User: The target is a Cyanovirin-N domain-containing protein from Aspergillus.

Target sequence: MAPKTLLVTLALASGALSAVTGTFARYLGGNCSVLAGTNTIVENSCFNIEGFPYTGFAGAVVSGACEDASKTPTLNLYLDPGCETNFFTSFTMGAEEQCVTEAGSVQSATLVCA

Starting minibinder: NKIKEKLKKLFYKILDEFPDVKEALKKYGEESIKQLRDIFVENAKNEEEFEKNFLEFIKIFRKWRKRINQ

Predicted structure:
């Protein structure tokens, strides 16, 4: 047993807790069956897209973790550009993509720890 | 491939059967409708898959129209 050695190792590993990076995918069709577009999104950035009549959304974490361990990577979607007005919906993100069936002309998305 | 041109025509034939959806999509403009068409065409291997995918889009879009207030 080397609990003190593990604490030193955890301190070095904390430098690996970088900003969350994930994917944001937009779909047409049921159960996210028809991919319309996908992109990378980084924690606390706002990704603008042209409003388009999507019927499915998904996201997944690629790397990084929330600095506050009590928070979860979350994708917030907006009907206006700039990630400030006309909030549409949000969903949590995990390692695997999960389809969210929602119809909307989403124009911006941001990844936050919430 | 000749199937893609057939599917483009089928897109408009199906859309004409749902005038409420056709009308609601006009506000996005002709370029967006062409993008929508081309995505469904490129993602389908045959006519049956195309019809299934596009009819599911129409079903979902109709269900959620009230949430858009359009």
């Amino acid at each position: 047993m080397a609990p003190k050695t593990l604490l030193v190792t955890l301190a070095l590993a904390s430098g690996a807790l970088s900003a969350v990076t994930g994917t944001f995918a937009r779909y047409l069709g049921g159960n996210c069956s028809v991919l319309a577009g996908t992109n990378t999104i980084v924690e606390n950035s706002c990704f603008n897209i042209e409003g388009f009549p999507y019927t499915g959304f998904a996201g997944a974490v690629v790397s990084g973790a929330c600095e506050d361990a009590s928070k979860t990577p979350t994708l917030n979607l907006y009907l206006d550009p700039g990630c400030e007005t006309n909030f549409f919906t949000s969903f949590t993100m995990g390692a695997e993509e999960q389809c969210v069936t929602e119809a909307g002309s989403v124009q911006s998305a941001t990844l936050v720890c919430a | 491939n000749k199937i893609k041109e057939k599917l483009k025509k089928l897109f408009y034939k199906i859309l004409d059967e749902f005038p409420d959806v056709k009308e609601a999509l006009k506000k996005y403009g002709e370029e967006s409708i062409k993008q929508l068409r081309d995505i469904f065409v490129e993602n389908a291997k045959n006519e049956e898959e195309f019809e299934k995918n596009f009819l599911e889009f129409i079903k979902i879009f109709r269900k959620w129209r009230k949430r858009i207030n359009q």

All structures and binding effects here are computed, not measured.

The first round is I39V/F40M. Binder Ile39 touches the target's Leu28, Ala36 and Phe52, and binder Phe40 its Leu28 and Val34. Is this a neutral change as far as predicted binding goes?

Expert: No, it's predicted to be very detrimental, so the starting design stays. Met40 keeps both partners, but Val39 reaches only target Leu28, and binder Leu36 loses target Phe52. Valine may be too short to cover this hydrophobic patch, though either swap could be responsible.

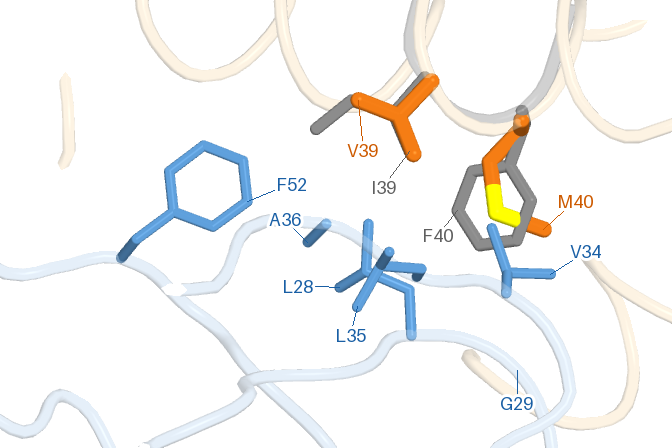
I39V/F40M near target Leu28, Val34, Ala36 and Phe52, with old side chains gray, new ones orange and target residues blue. The close-ups each come from a single predicted structure, whose polar contacts are dashed; the text goes by what most predictions agree on, which may be fewer bonds.

User: Binder Phe40 lies against the target's Leu28 and Val34, and binder Phe57 against its Leu28, Pro53 and Thr55. Is the F40S/F57L variant a stronger binder?

Expert: No, it's predicted to be much weaker and is dropped. It can't be placed reliably on the target, so its contacts are unknown. Removing two aromatic rings probably takes away much of the nonpolar surface covering target Leu28.

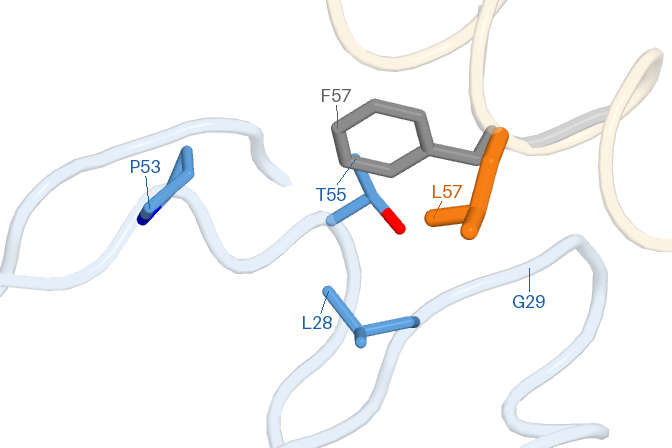
F57L, laid onto the earlier design's pose, near target Leu28, Pro53 and Thr55.

User: F40W/R67K enlarges the ring facing target Leu28 and Val34 and replaces binder Arg67, which has no lasting contact. Is binding lower or higher afterward?

Expert: Much lower in the prediction, so neither swap stays. Trp40 keeps both partners and adds target Gly29, while Lys67 remains off the interface. The contacts don't explain the loss, although the bulkier indole may fit awkwardly.

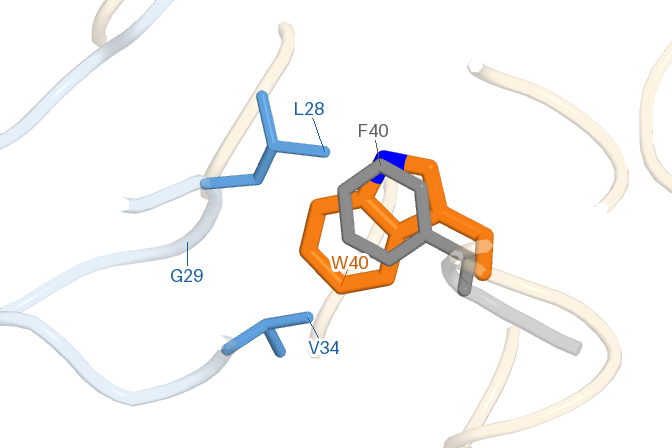
F40W beside target Leu28, Gly29 and Val34.

User: Next is Y28F/L36F/I39T. Binder Tyr28 meets target Pro53 and Ser105. Binder Leu36 and Ile39 share target Leu28 and Phe52, and Ile39 also reaches its Ala36. Should this be considered a gain-of-binding variant?

Expert: No, it's predicted to lose binding and is set aside. Phe28 adds target Gly51 and Phe52, Phe36 adds target Pro53, and binder Glu56 meets target Gly30. However, Thr39 keeps only target Leu28, and binder Ser32 and Gln35 leave target Phe52. A small polar residue at 39 may cost more than the added contacts return.

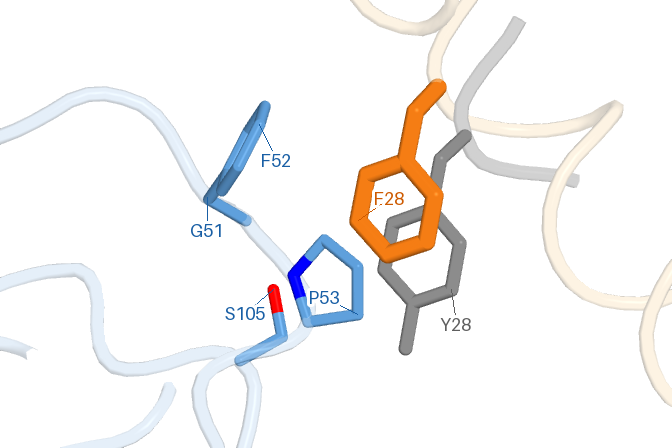
Y28F with target Gly51, Phe52, Pro53 and Ser105.

User: Binder Ser32 rests on target Phe52, and binder Glu56 only grazes target Gly30. Is S32A/E56H neutral for binding?

Expert: No, the prediction is strongly unfavorable, and the starting design remains. No dependable bound arrangement emerges, so there are no contacts to show whether the lost hydroxyl, the lost negative charge or the new imidazole matters.

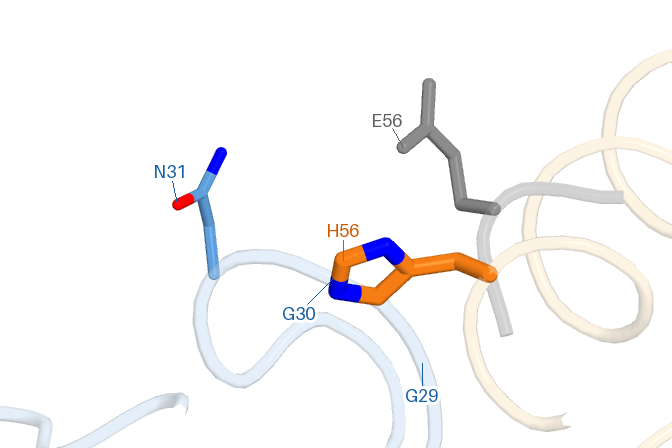
E56H near target Gly29, Gly30 and Asn31.

User: In L36I/N53W/I60T, the outgoing Leu36 touches target Leu28 and Phe52, Asn53 touches target Val34, and Ile60 touches target Thr55 and Thr101. Is this variant a stronger binder?

Expert: No, it's modelled as weaker and isn't kept. All those contacts persist, while Ile36 adds target Pro53 and Trp53 adds target Ser33, so contacts alone don't account for it. Possibly threonine at 60 offers too little nonpolar surface.

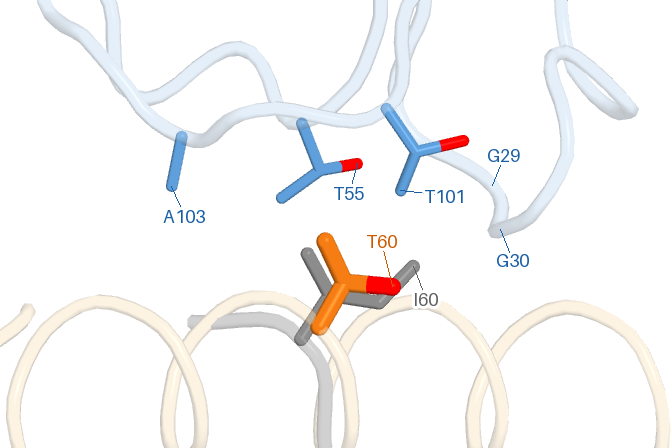
I60T beside target Thr55, Thr101 and Ala103.

User: Binder Tyr28 sits against the target's Pro53 and Ser105, and binder Phe57 against its Leu28, Pro53 and Thr55. Is binding lower or higher after Y28H/F57N?

Expert: Predicted binding is far lower, and the pair is discarded. His28 hydrogen-bonds to the backbone of target Gly51 and touches its Phe52. Asn57 touches target Leu28 and Gly29, bonding to the latter's backbone. The binder's Leu25, Ser32 and Gln35 lose contacts, while its Trp64 and Ile68 gain some. This suggests a shifted interface where hydrogen bonds fail to replace aromatic packing around target Pro53.

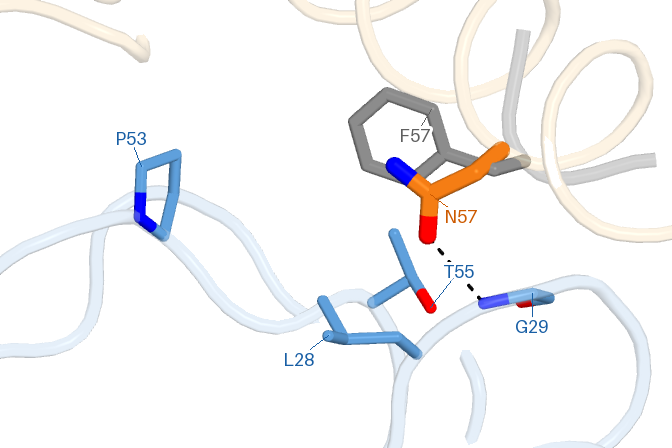
F57N among target Leu28, Gly29, Pro53 and Thr55.

User: Binder Leu36 contacts target Leu28 and Phe52, while binder Arg62 has no stable partner on the target. Should L36M/R62G be considered a gain-of-binding variant?

Expert: Yes, it gains predicted binding and becomes the best design so far. Met36 touches the same two residues, and Gly62 makes no lasting contact, so the reason isn't evident. Flexible, unbranched methionine may settle more comfortably there, but its effect can't be separated from that of Gly62.

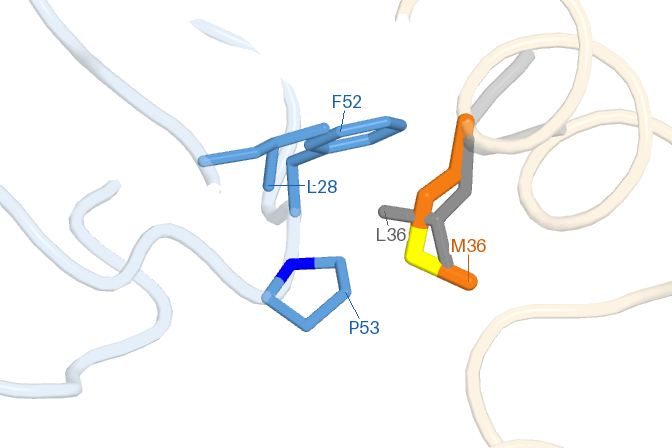
L36M beside target Leu28, Phe52 and Pro53.

User: Building on that design, M36E/N53H replaces the methionine on target Leu28 and Phe52 and the asparagine on target Val34. Is the change neutral?

Expert: Yes, it's predicted to be about neutral, and the best design so far stands. Glu36 and His53 keep the same partners. Glutamate's methylene groups may supply the packing while its charge points toward water, which would make shape matter more than strict hydrophobicity at 36.

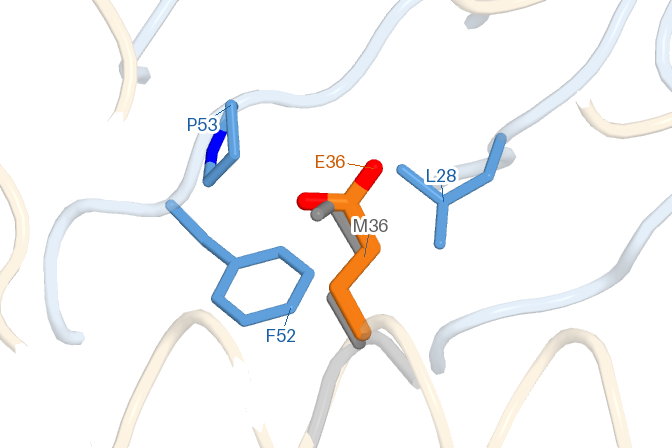
M36E near target Leu28, Phe52 and Pro53.

User: Binder Asn43 touches target Val34, and binder Glu56 skims target Gly29 and Gly30. Is the N43Q/E56D variant a stronger binder?

Expert: No, it's expected to bind about as well and isn't carried forward. Gln43 keeps target Val34 and reaches its Leu35, hydrogen-bonding to that backbone, while Asp56 settles against target Gly29. The new bond may do little more than replace one with water.

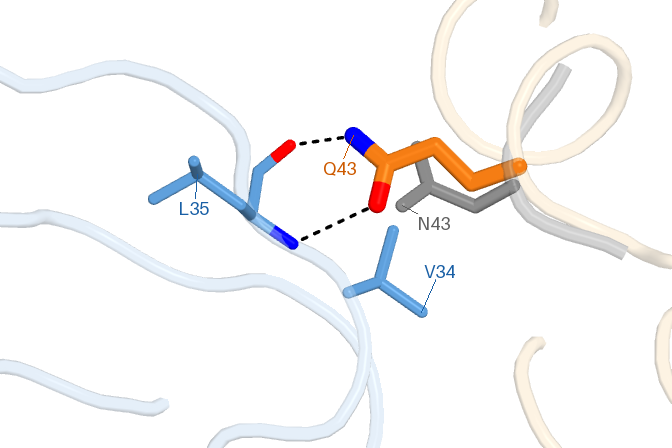
N43Q with target Val34 and Leu35.

User: Now Q35N/I39V/F40I. Binder Gln35 touches target Phe52, Ile39 spans target Leu28, Ala36 and Phe52, and Phe40 covers target Leu28 and Val34. Is binding lower or higher?

Expert: Lower, by the prediction, so these swaps are left behind. Asn35 hardly reaches target Phe52, Val39 loses it, and Ile40 loses target Val34. Binder Asn53 gains a hydrogen bond to target Ser33, but the smaller side chains probably leave the hydrophobic patch less well covered.

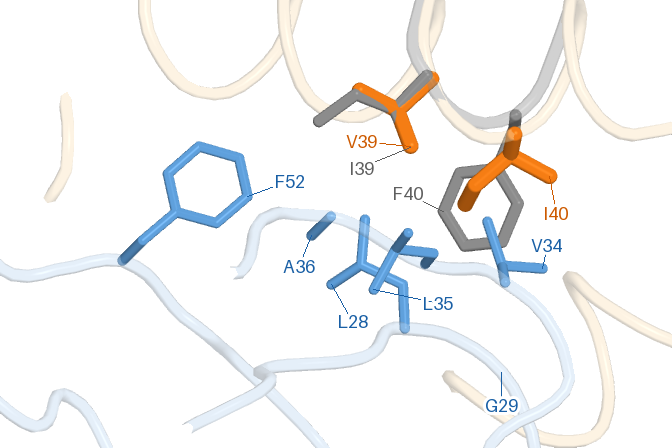
I39V/F40I near target Leu28, Val34, Ala36 and Phe52.

User: Binder Leu25 leans on target Pro53, and binder Ile39 on target Leu28, Ala36 and Phe52. Should L25F/I39S count as a gain-of-binding variant?

Expert: No, computed binding falls sharply, and it's dropped. Phe25 has no persistent contact, and Ser39 keeps only target Ala36. Binder Tyr28 loses target Ser105 and binder Ile60 loses target Thr101, although the binder's Asn43 and Trp64 gain contacts. Lost nonpolar packing at both swapped positions is a plausible cause.

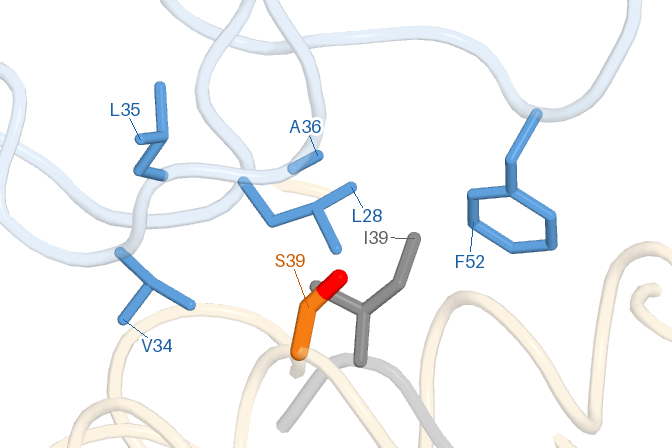
I39S beside target Leu28, Ala36 and Phe52.

User: Binder Asn53 touches target Val34. Binder Trp64 lies on target Ala103 and Gly104, hydrogen-bonding to the Ala103 backbone. Is N53E/W64Y a neutral change?

Expert: Yes, roughly neutral in the prediction, so it isn't adopted. Glu53 keeps target Val34 and hydrogen-bonds to its Ser33. Tyr64 rests on target Glu102 and Ala103 without the backbone bond. Another aromatic ring may suffice at 64, or the swaps may offset each other.

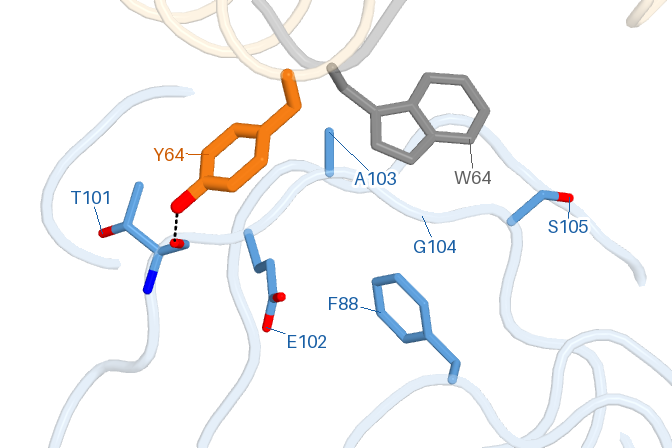
W64Y near target Glu102, Ala103 and Gly104.

User: N43F/F57L/W64F replaces Asn43 on target Val34, Phe57 on target Leu28, Pro53 and Thr55, and Trp64 on target Ala103 and Gly104. Is this variant a stronger binder?

Expert: No, it's predicted to be far weaker and is rejected. Its position on the target is too uncertain to read contacts from. The other variant with Leu57 fares similarly, which casts suspicion on losing that ring without isolating it.

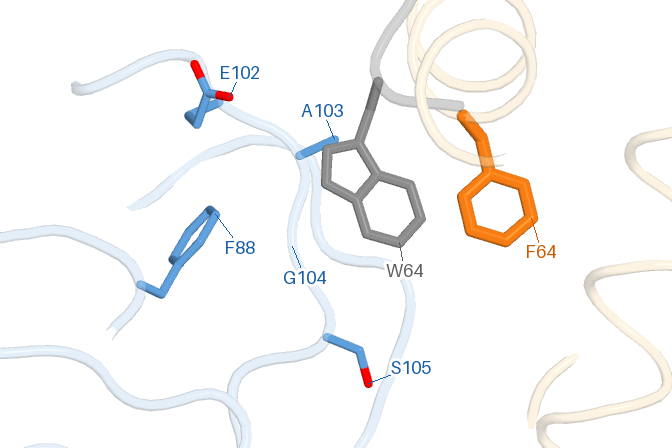
W64F, laid onto the earlier design's pose, near target Glu102, Ala103 and Gly104.

User: Binder Tyr28 contacts target Phe52, Pro53 and Ser105, Met36 contacts target Leu28 and Phe52, and Phe57 contacts target Leu28, Pro53 and Thr55. Is binding lower or higher after Y28V/M36Y/F57V?

Expert: Far lower, as modelled, and the best design so far is unchanged. There is no trustworthy complex to inspect. Valines probably can't fill the space of two rings around target Pro53, and tyrosine may crowd position 36.

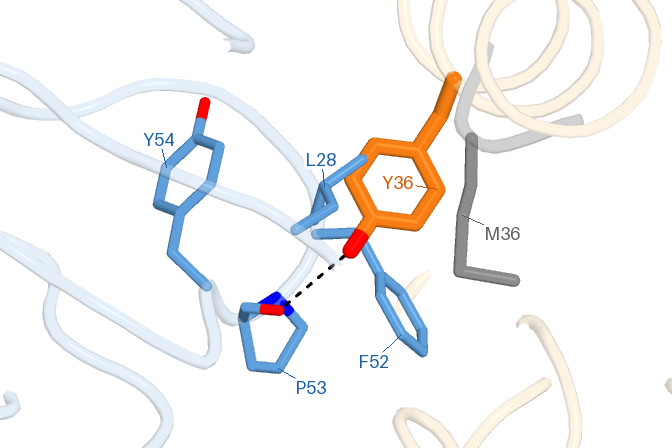
M36Y with target Leu28, Phe52, Pro53 and Tyr54.

User: Binder Phe57 covers the target's Leu28, Pro53 and Thr55, and binder Ile60 its Thr55 and Thr101. Should F57M/I60R be considered a gain-of-binding variant?

Expert: No, it loses a great deal of predicted binding and isn't kept. Met57 retains only target Pro53, and Arg60 only target Thr55. Binder Met36 loses target Leu28 and binder Gln35 loses target Phe52, while binder Phe40 and Glu56 meet target Gly29. Losing a flat ring and adding a long charged neighbor likely loosens the central packing.

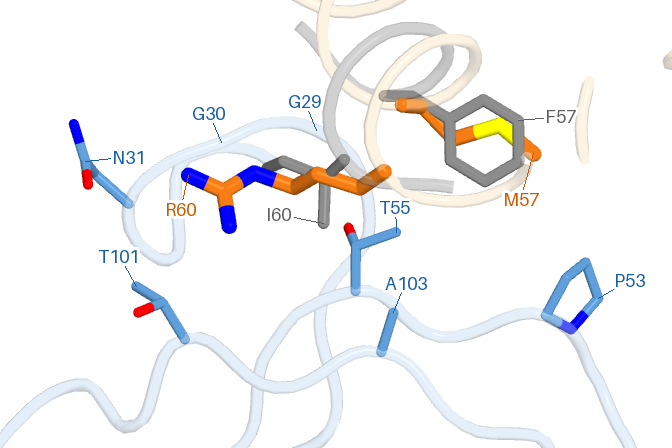
F57M/I60R near target Pro53, Thr55 and Thr101.

User: This round is M36F/I39M/I60L. Binder Met36 and Ile39 share target Leu28 and Phe52, Ile39 also meets target Ala36, and Ile60 meets target Thr55 and Thr101. Is it neutral for binding?

Expert: No, it's computed to be very detrimental and is discarded. Met39 and Leu60 keep their partners, but Phe36 trades target Phe52 for Pro53. Binder Gln35 also loses target Phe52, and binder Phe57 loses target Leu28. A rigid ring at 36 may displace its neighbors, even though every swap is hydrophobic.

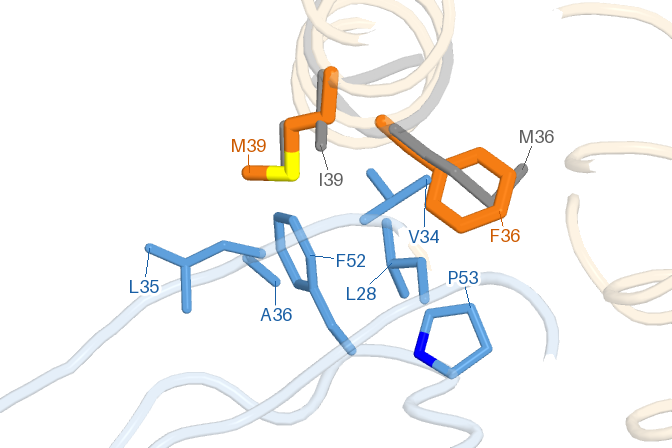
M36F/I39M among target Leu28, Ala36, Phe52 and Pro53.

User: Q35V/I39L/I60M changes Gln35 on target Phe52, Ile39 on target Leu28, Ala36 and Phe52, and Ile60 on target Thr55 and Thr101. Is this a stronger binder?

Expert: No, it's predicted to bind about as well, so nothing changes. Val35 only brushes target Phe52 and Leu39 loses it, while Met60 adds target Glu102. The binder's Phe40, Asn53 and Trp64 pick up target Gly29, Ser33 and Ser105, respectively. These gains may balance the losses, and leucine preserves isoleucine's nonpolar bulk.

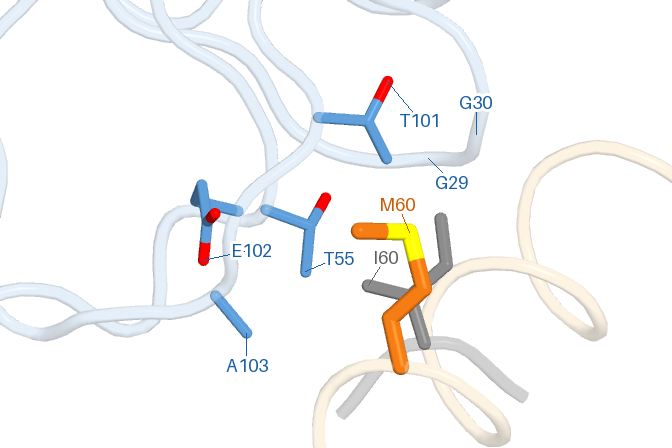
I60M beside target Thr55, Thr101 and Glu102.

User: Binder Lys6 has no regular target contact, Ser32 touches target Phe52, and Glu56 grazes target Gly29 and Gly30. Is binding lower or higher after K6E/S32K/E56D?

Expert: Higher in the prediction, making this the best design so far. Lys32 forms a salt bridge with target Glu50 and lies along its Gly51 and Phe52. Asp56 meets target Gly30, binder Phe40 adds target Gly29, and Glu6 stays off the interface. Lysine's long chain and complementary charge offer the likeliest explanation, especially as N43Q/E56D is about neutral, but no variant isolates it.

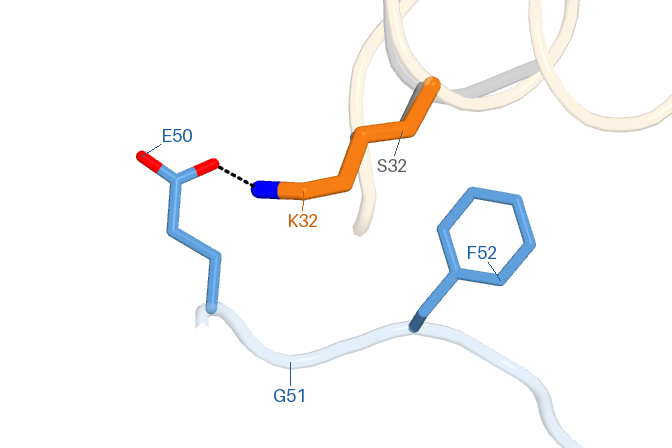
S32K with target Glu50, Gly51 and Phe52.

User: Which design is best overall, and what does this target want from a binder?

Expert: The best carries K6E/S32K/L36M/E56D/R62G. It's predicted to bind far better than the start, with a confidently modelled interface.

Final sequence: NKIKEELKKLFYKILDEFPDVKEALKKYGEEKIKQMRDIFVENAKNEEEFEKNFLDFIKIFGKWRKRINQ

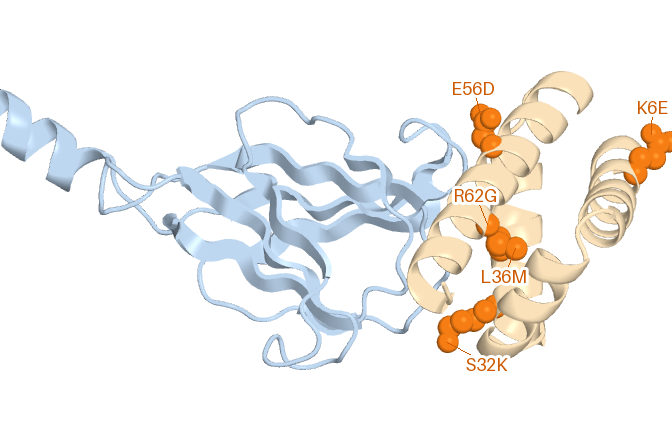
The whole final complex, with the target pale blue, the binder pale orange and side chains that differ from the start as orange spheres.

The predictions favor a closely fitted nonpolar cover over the target's Leu28, Val34, Phe52 and Pro53. On the binder, that means phenylalanine at 40 and 57, isoleucine or perhaps leucine at 39, and Leu25 and Tyr28 against target Pro53, which binder Phe61 also touches in the final design. Position 36 appears to suit a flexible, unbranched chain, with methionine retained and glutamate tolerated.

Around that center, they favor lysine at 32 facing target Glu50, isoleucine or methionine at 60 over target Thr55 and Thr101, and tryptophan or tyrosine at 64 by target Ala103. Binder positions 43, 53 and 56 accept some polar alternatives, though extra hydrogen bonds bring no clear predicted gain.

They disfavor replacing the rings at 28, 40 or 57, shrinking 39, putting an aromatic ring at 36, or placing threonine or arginine at 60. Because every round combines swaps, these preferences are inferences, best supported where they recur, as at binder positions 39, 40 and 57.